Engineer: The target is an HTH LytTR-type domain-containing protein from Paenibacillus: MALLSVTKDVGGKSGITNIEIGDILMLSYSKSIDRVLVHTAETIYYTIGTLTFWNEVLNNSGHNFSLVDRSNSLNLDKVVILDPTFKVAYFESNITPKSKRCIIAGYRFNEVKKSLNLINPGISIQEGY

The starting nanobody, numbered sequentially, is: QVQLVESGGGSVQAGGSLRLSCAASGNTDGLAIMGWFRQGPGKEREGVASIFTDDGGAYYTDSVKGRFTISQDNAKNTIYLQMNSLKPEDTAMYFCAGKFSTSHRGYLGRGGLYWGRGTQVTVSS

A model of the two together, with the target as the first chain:
Amino acid sequence: MALLSVTKDVGGKSGITNIEIGDILMLSYSKSIDRVLVHTAETIYYTIGTLTFWNEVLNNSGHNFSLVDRSNSLNLDKVVILDPTFKVAYFESNITPKSKRCIIAGYRFNEVKKSLNLINPGISIQEGY
Amino acid sequence: QVQLVESGGGSVQAGGSLRLSCAASGNTDGLAIMGWFRQGPGKEREGVASIFTDDGGAYYTDSVKGRFTISQDNAKNTIYLQMNSLKPEDTAMYFCAGKFSTSHRGYLGRGGLYWGRGTQVTVSS
Repeated sequence: MALLSVTKDVGGKSGITNIEIGDILMLSYSKSIDRVLVHTAETIYYTIGTLTFWNEVLNNSGHNFSLVDRSNSLNLDKVVILDPTFKVAYFESNITPKSKRCIIAGYRFNEVKKSLNLINPGISIQEGY
Repeated sequence: QVQLVESGGGSVQAGGSLRLSCAASGNTDGLAIMGWFRQGPGKEREGVASIFTDDGGAYYTDSVKGRFTISQDNAKNTIYLQMNSLKPEDTAMYFCAGKFSTSHRGYLGRGGLYWGRGTQVTVSS
């Protein structure tokens, strides 16, 4: 199992926390705090750098992340539902207002959908609304 | 069970402003995301702006960033679209849409998605 060293807080006051890369749902970038947010099902962790850098690192470590817009990198292996109307990826089948989600830029959506059909056959992709 | 009603459309000159409203009524429990879409003459319907109800996270298509602002009033189950610096290319029928939480059978088909009837925005040069 591959681990990633992150922090539980923006300032690093909690020290180093190791998480399993396979538990990462998505990365987002926050301009206001200048951090990459590492999203898991339980909580958000923090690291420094860029989405482009971490996307490259994680993909060269055997994972399938996609830069789906300027502020988000999506772990394609964790997507359960893809909403074609609002262009949103979800990581669970019973969507609620509090469900973790990842916005996909409109110009990237068809490419992301194609990639998901190839590498994650368990996702629900439904045309029709 | 859910009805979305848009209002606030009209005619303005280029550079003008309009504010659209979309009120959701009926069983609105579980409303997860709402947004504005538009369809101009001879064009396909496109997303304009969307807002997540839980945290108010807002997203915009590139052509309206800095000019349009989406907002919500959760107490009234209403979203708004403030449209400033309007251009003739913003002329379109504007539709409100909402996606509600559902126990789908693995698909995001028509379940949980509702559309309003639309409100016309016309921007003259």

Analyst: Every structure and binding outcome here is computed rather than measured.

Engineer: The binder's Asp55, in CDR2, forms a salt bridge with the target's Arg101. Briefly: lysine in its place, and predicted binding?

Analyst: Impairs it severely. No reliable pose emerges, probably because the swap replaces an attractive charge pair with two positive charges.

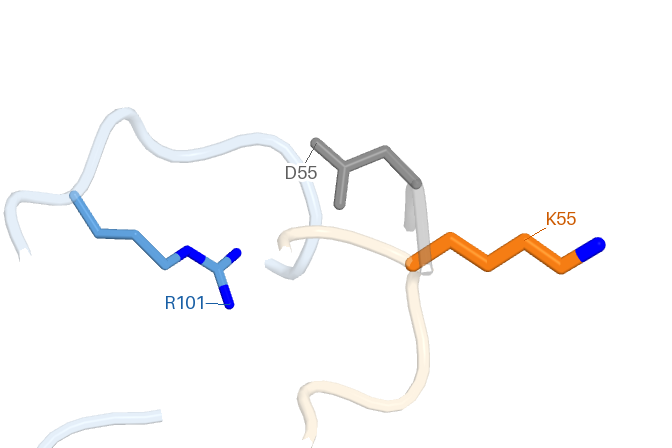
Lysine in place of Asp55 near the target's Arg101, with the old side chain gray, the new one orange and target residues blue. Here and below, any dashes link polar atoms that lie close in one sampled model; the text follows the consensus of the predictions, so the two can differ.

Engineer: Ser101, in the binder's CDR3, rests against the target's Thr96. Would leucine there tighten or loosen the modelled grip?

Analyst: Tighten it, making this mutant the incumbent. Leucine reaches the target's Tyr90 and Ile95, plausibly burying more nonpolar surface. Elsewhere, the binder's Asp62 gains a salt bridge to the target's Arg70.

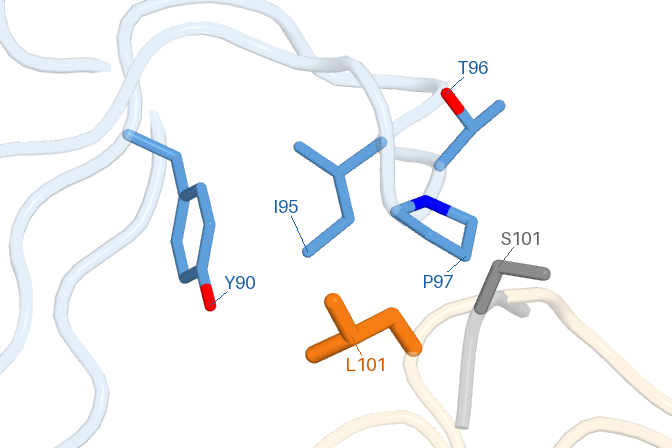
Leucine in place of Ser101, with the target's Tyr90, Ile95, Thr96 and Pro97.

Engineer: Take tryptophan in place of both Ile33 and Asp55, and tyrosine in place of Arg110. Ile33 lies against the target's Phe86, Asp55 pairs with its Arg101, and Arg110 grazes its Tyr129. Does that compromise predicted binding?

Analyst: Yes, badly, and the binder has no dependable placement. Removing Asp55's charge is again suspect, but the bulky rings could also crowd the interface.

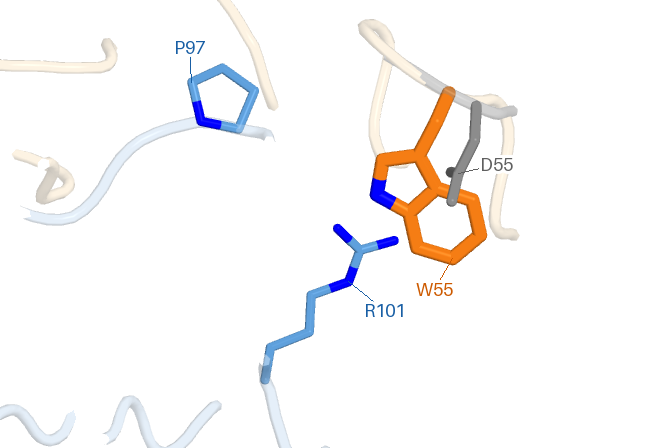
Tryptophan in place of Asp55, overlaid on the incumbent's pose near the target's Pro97 and Arg101.

Engineer: Consider leucine in place of Ile33, valine in place of Lys99 and alanine in place of Leu113. Ile33 and Lys99 touch the target's Phe86, and Leu113 its Thr85. Lys99 also forms a salt bridge with the target's Asp83 and a hydrogen bond to its Gln126 backbone. Do we lose affinity?

Analyst: Yes, predicted affinity falls sharply. Leu33 and Val99 still meet Phe86, but valine makes neither polar link, and Ala113 hardly reaches Thr85. The lost charge pair is a likely contributor, though no swap is isolated.

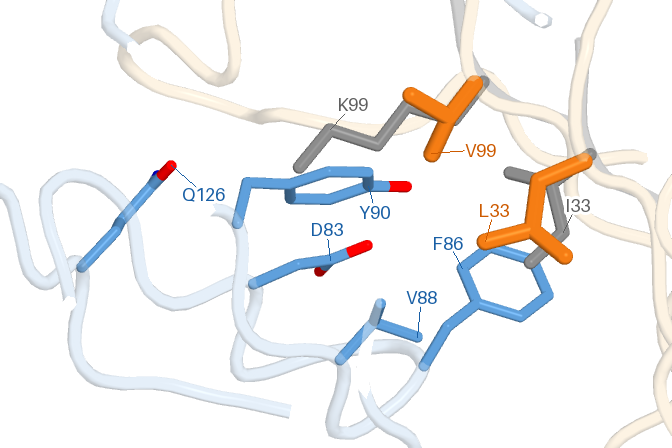
Valine in place of Lys99 and leucine in place of Ile33, with the target's Asp83, Phe86 and Gln126.

Engineer: The binder's Phe52 leans on the target's Arg101, Leu101 on its Tyr90 and Ile95, and Gly111 brushes its Tyr129. With tyrosine in place of Phe52, isoleucine in place of Leu101 and aspartate in place of Gly111, should we expect improvement?

Analyst: No, expect a steep decline. The binder docks differently: Tyr52 hydrogen-bonds to the target's Asp77, Ile101 meets its Asn59 and Asn60, and Asp111 engages its Ser66 and Arg108. These contacts belong to a poorer pose and don't reveal which swap disrupts the original.

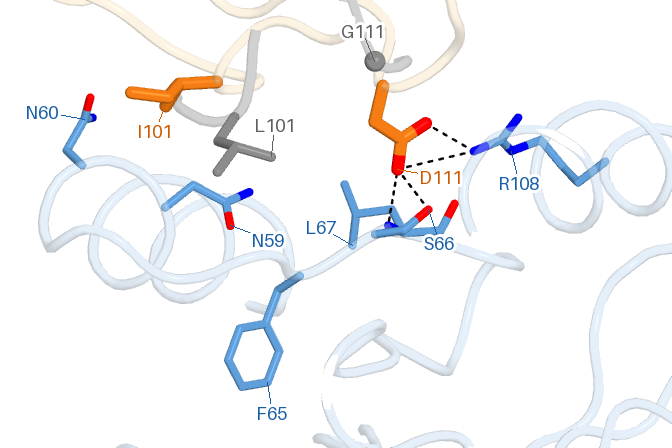
Aspartate in place of Gly111 and isoleucine in place of Leu101, superposed near the target's Asn59, Asn60, Ser66 and Arg108.

Engineer: Asp54, in CDR2, touches the target's Pro97 and forms a salt bridge with its Arg101. In which direction does phenylalanine there push predicted binding?

Analyst: Upward, and this becomes the incumbent. The ring lies against the target's Pro97 and Lys98. Aromatic rings pack well on proline, which may outweigh the lost bridge, especially with the binder's Asp55 still available to Arg101.

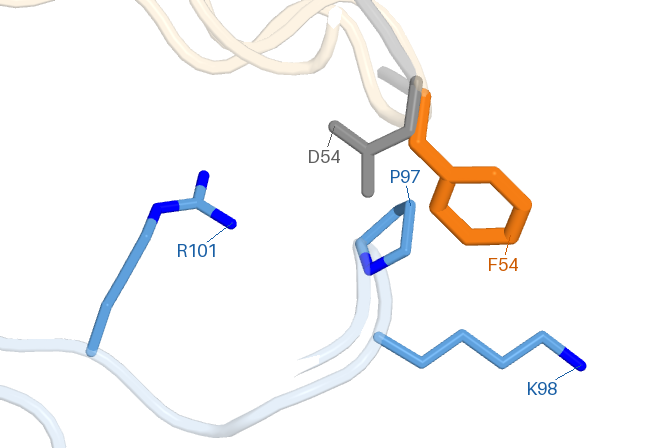
Phenylalanine in place of Asp54, with the target's Pro97, Lys98 and Arg101.

Engineer: Briefly: tyrosine in place of that Phe54, proline in place of Ala97, leucine in place of Gly109, and predicted binding? Ala97 and Gly109 only skim the target's Phe86 and Tyr129, respectively.

Analyst: No real effect, so the incumbent stays. Tyr54 keeps the ring's contacts, the new proline settles against the target's Phe86, and Leu109 grazes its Gln126. The binder's Ala32 gains contact with the target's Pro97, while Trp115 leaves its Thr85, so small gains and losses may cancel.

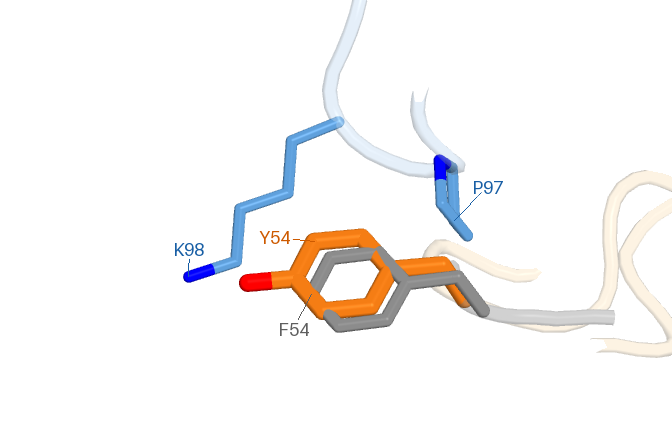
Tyrosine in place of Phe54, with the target's Pro97 and Lys98.

Engineer: Would valine in place of Ile33, methionine in place of Leu101 and glutamine in place of Gly106 tighten or loosen the modelled grip? Ile33 meets the target's Phe86, Leu101 its Tyr90 and Ile95, and Gly106 nothing consistently.

Analyst: Neither, likely. Val33 keeps Phe86, Met101 keeps both partners and adds the target's Thr96, and Gln106 finds no lasting partner. The binder's Ala32 again meets the target's Pro97. Similar nonpolar side chains seem to do the same job, and the incumbent remains.

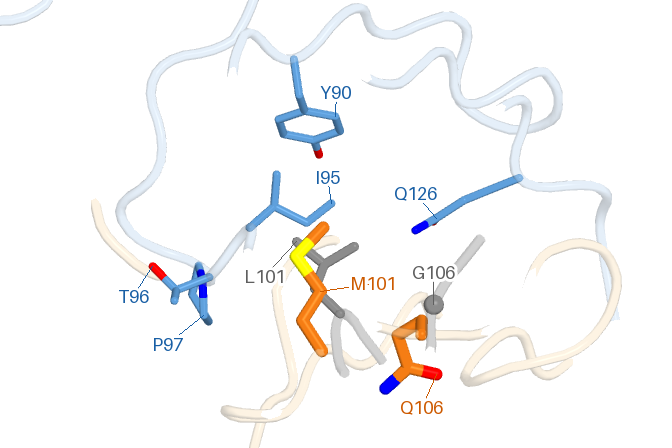
Methionine in place of Leu101 and glutamine in place of Gly106, with the target's Tyr90, Ile95, Thr96 and Gln126.

Engineer: Does tryptophan in place of Phe54, which covers the target's Pro97 and Lys98, compromise predicted binding?

Analyst: No, it matches the incumbent without replacing it. Tryptophan keeps Pro97 but loses Lys98, suggesting that a ring on the proline is what counts.

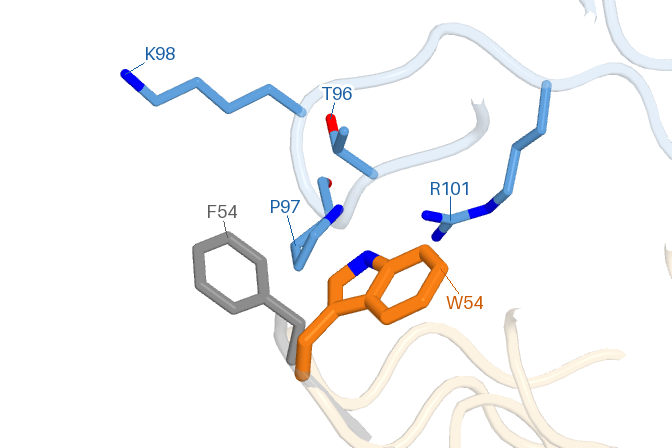
Tryptophan in place of Phe54, with the target's Thr96, Pro97, Lys98 and Arg101.

Engineer: Asp29, in CDR1, has no regular partner on the target. If we put serine there, do we lose affinity?

Analyst: No, predicted affinity is kept, and so is the incumbent. Serine makes no stable contact either, so this position probably sits outside the interface.

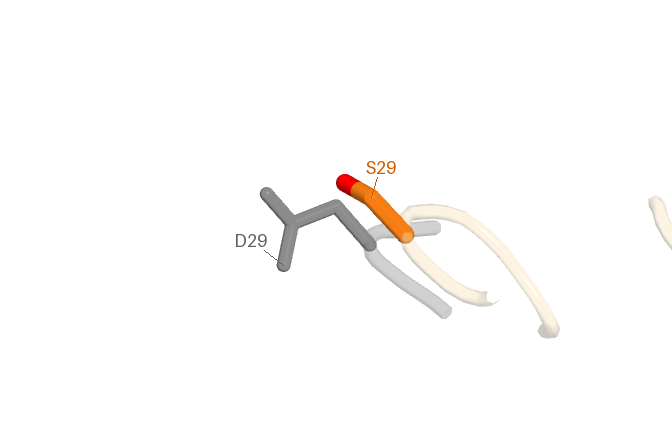
Serine in place of Asp29, with no target residue close enough to draw.

Engineer: Leu108, in CDR3, has no consistent target contact. With serine in its place, should we expect the binder to improve?

Analyst: No, expect no meaningful change. Serine just brushes the target's Tyr129, apparently too lightly to matter, and the swap isn't carried forward.

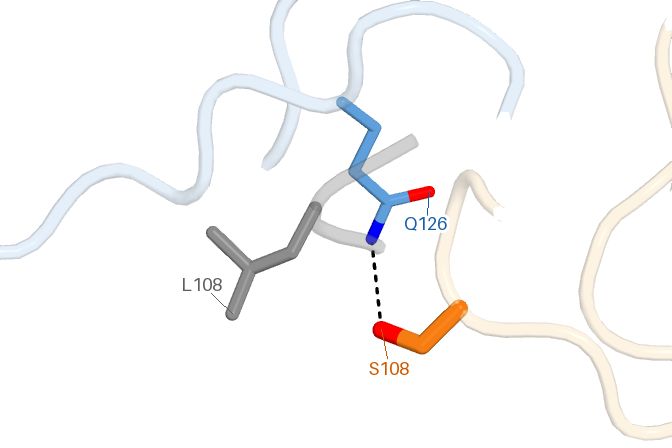
Serine in place of Leu108, superposed near the target's Gln126.

Engineer: Take lysine in place of Ser50, proline in place of Phe54 and asparagine in place of Gly109. Ser50 sits against the target's Phe86, Phe54 on its Pro97 and Lys98, and Gly109 grazes its Tyr129. Which way does predicted binding go?

Analyst: Far downward, with no trustworthy pose. Lysine may not fit beside Phe86, and proline removes the aromatic ring while constraining CDR2. This mutant can't separate those effects.

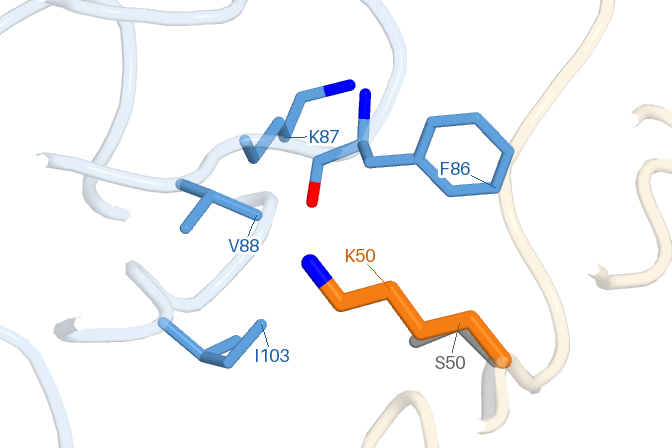
Lysine in place of Ser50, overlaid on the incumbent's pose near the target's Phe86, Lys87, Val88 and Ile103.

Engineer: Briefly: only lysine in place of Ser50, next to the target's Phe86, and predicted binding?

Analyst: Impairs it greatly. The pose shifts, Lys50 finds no steady partner, and the binder's Trp115 loses the target's Thr85. This swap alone suffices, probably because a long, charged side chain can't be buried where serine fits.

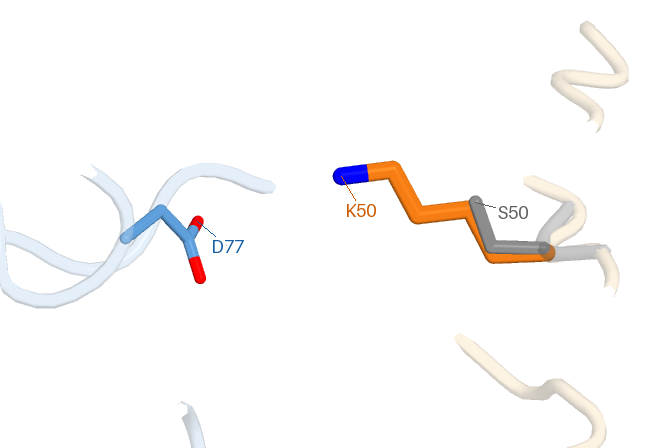
Lysine in place of Ser50, superposed near the target's Asp77.

Engineer: Would tyrosine in place of Met34, methionine in place of Phe52 and tyrosine in place of Phe54 tighten or loosen the modelled grip? Met34 skims the target's Phe86, Phe52 contacts its Val88, Arg101 and Ile103, and Phe54 its Pro97 and Lys98.

Analyst: Loosen it considerably. Tyr34 still only skims Phe86 and Tyr54 keeps both partners, but Met52 retains just Arg101. Since Tyr54 is tolerated in an earlier mutant, I suspect the lost packing on Val88 and Ile103, although Tyr34 could also disturb the nanobody's core.

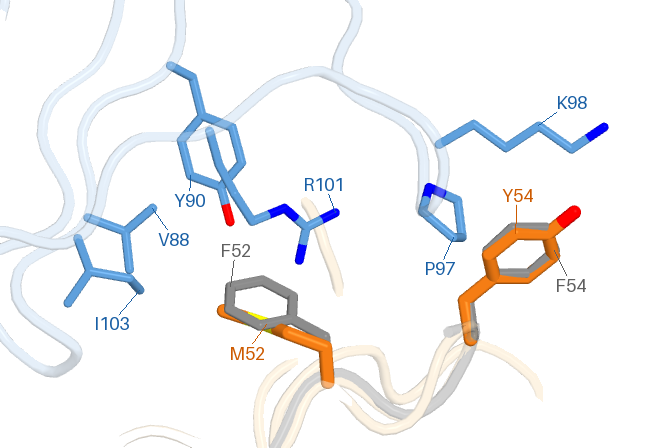
Methionine in place of Phe52 and tyrosine in place of Phe54, with the target's Val88, Pro97, Lys98, Arg101 and Ile103.

Engineer: Consider valine in place of Ala32, arginine in place of Lys99 and serine in place of Leu101. Ala32 grazes the target's Pro97, Lys99 touches its Phe86 and pairs with its Asp83, and Leu101 rests on its Tyr90 and Ile95. Does that compromise predicted binding?

Analyst: No, it's a large improvement, and the new incumbent. Val32 packs against the target's Ile95 and Pro97. Arg99 keeps Asp83 and Phe86, contacts the target's Gln126 and hydrogen-bonds to its Glu127 backbone. Ser101 only brushes the target's Ile95 and Thr96, but the binder's Thr102 gains hydrogen bonds to its Asn94 and Ile95 backbone, and Ala97 closes on its Phe86. Valine may take over leucine's role on Ile95 while CDR3 settles closer, though no single swap can be credited.

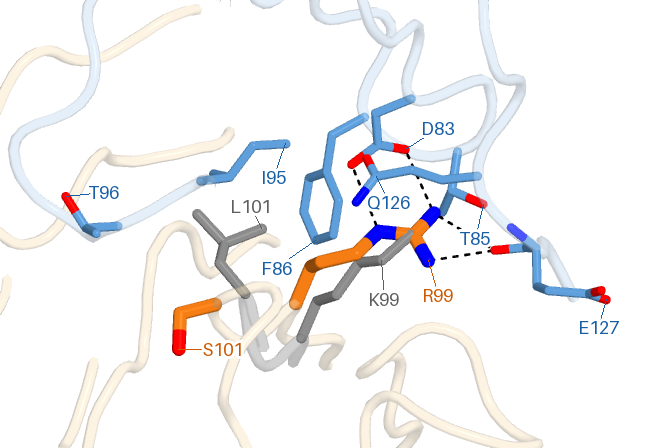
Arginine in place of Lys99 and serine in place of Leu101, with the target's Asp83, Phe86, Ile95, Thr96, Gln126 and Glu127.

Engineer: Which design comes out best overall?

Analyst: That mutant, predicted to bind far better than the start. It carries Val32, Phe54 and Arg99, with position 101 back to serine: QVQLVESGGGSVQAGGSLRLSCAASGNTDGLVIMGWFRQGPGKEREGVASIFTFDGGAYYTDSVKGRFTISQDNAKNTIYLQMNSLKPEDTAMYFCAGRFSTSHRGYLGRGGLYWGRGTQVTVSS

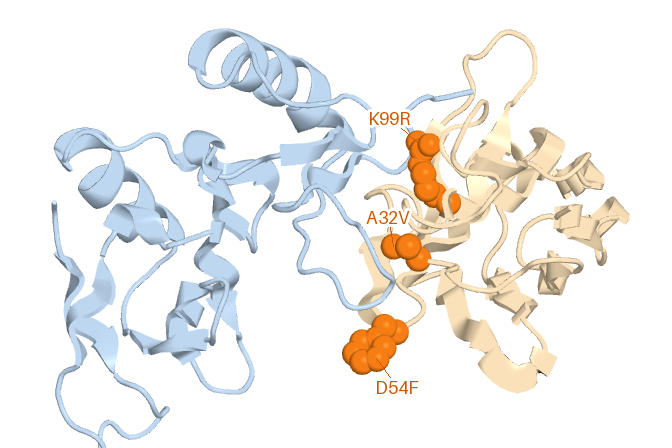
The final complex, with the target pale blue, the binder pale orange and side chains that differ from the start as orange spheres.

Engineer: What does this target want from a binder?

Analyst: The predictions favor close packing around the target's Thr85 and Phe86, supplied by the binder's Ile33, Phe37, Ala97, Leu113, Trp115 and a small Ser50. They favor Phe52 against the target's Val88 and Ile103, and an aromatic ring at binder position 54 on its Pro97. The target's Ile95 appears to want a nonpolar partner from binder position 32 or 101, and its backbone pairs with the binder's Thr102.

The favored charges are the binder's Asp55 facing the target's Arg101, and a long basic side chain at 99, arginine in the best design, facing its Asp83. Serine at binder position 29 or 108 makes little predicted difference. The predictions argue against lysine at 50 or 55 and, less certainly because those swaps come in groups, against removing the charge at 99 or replacing Phe52.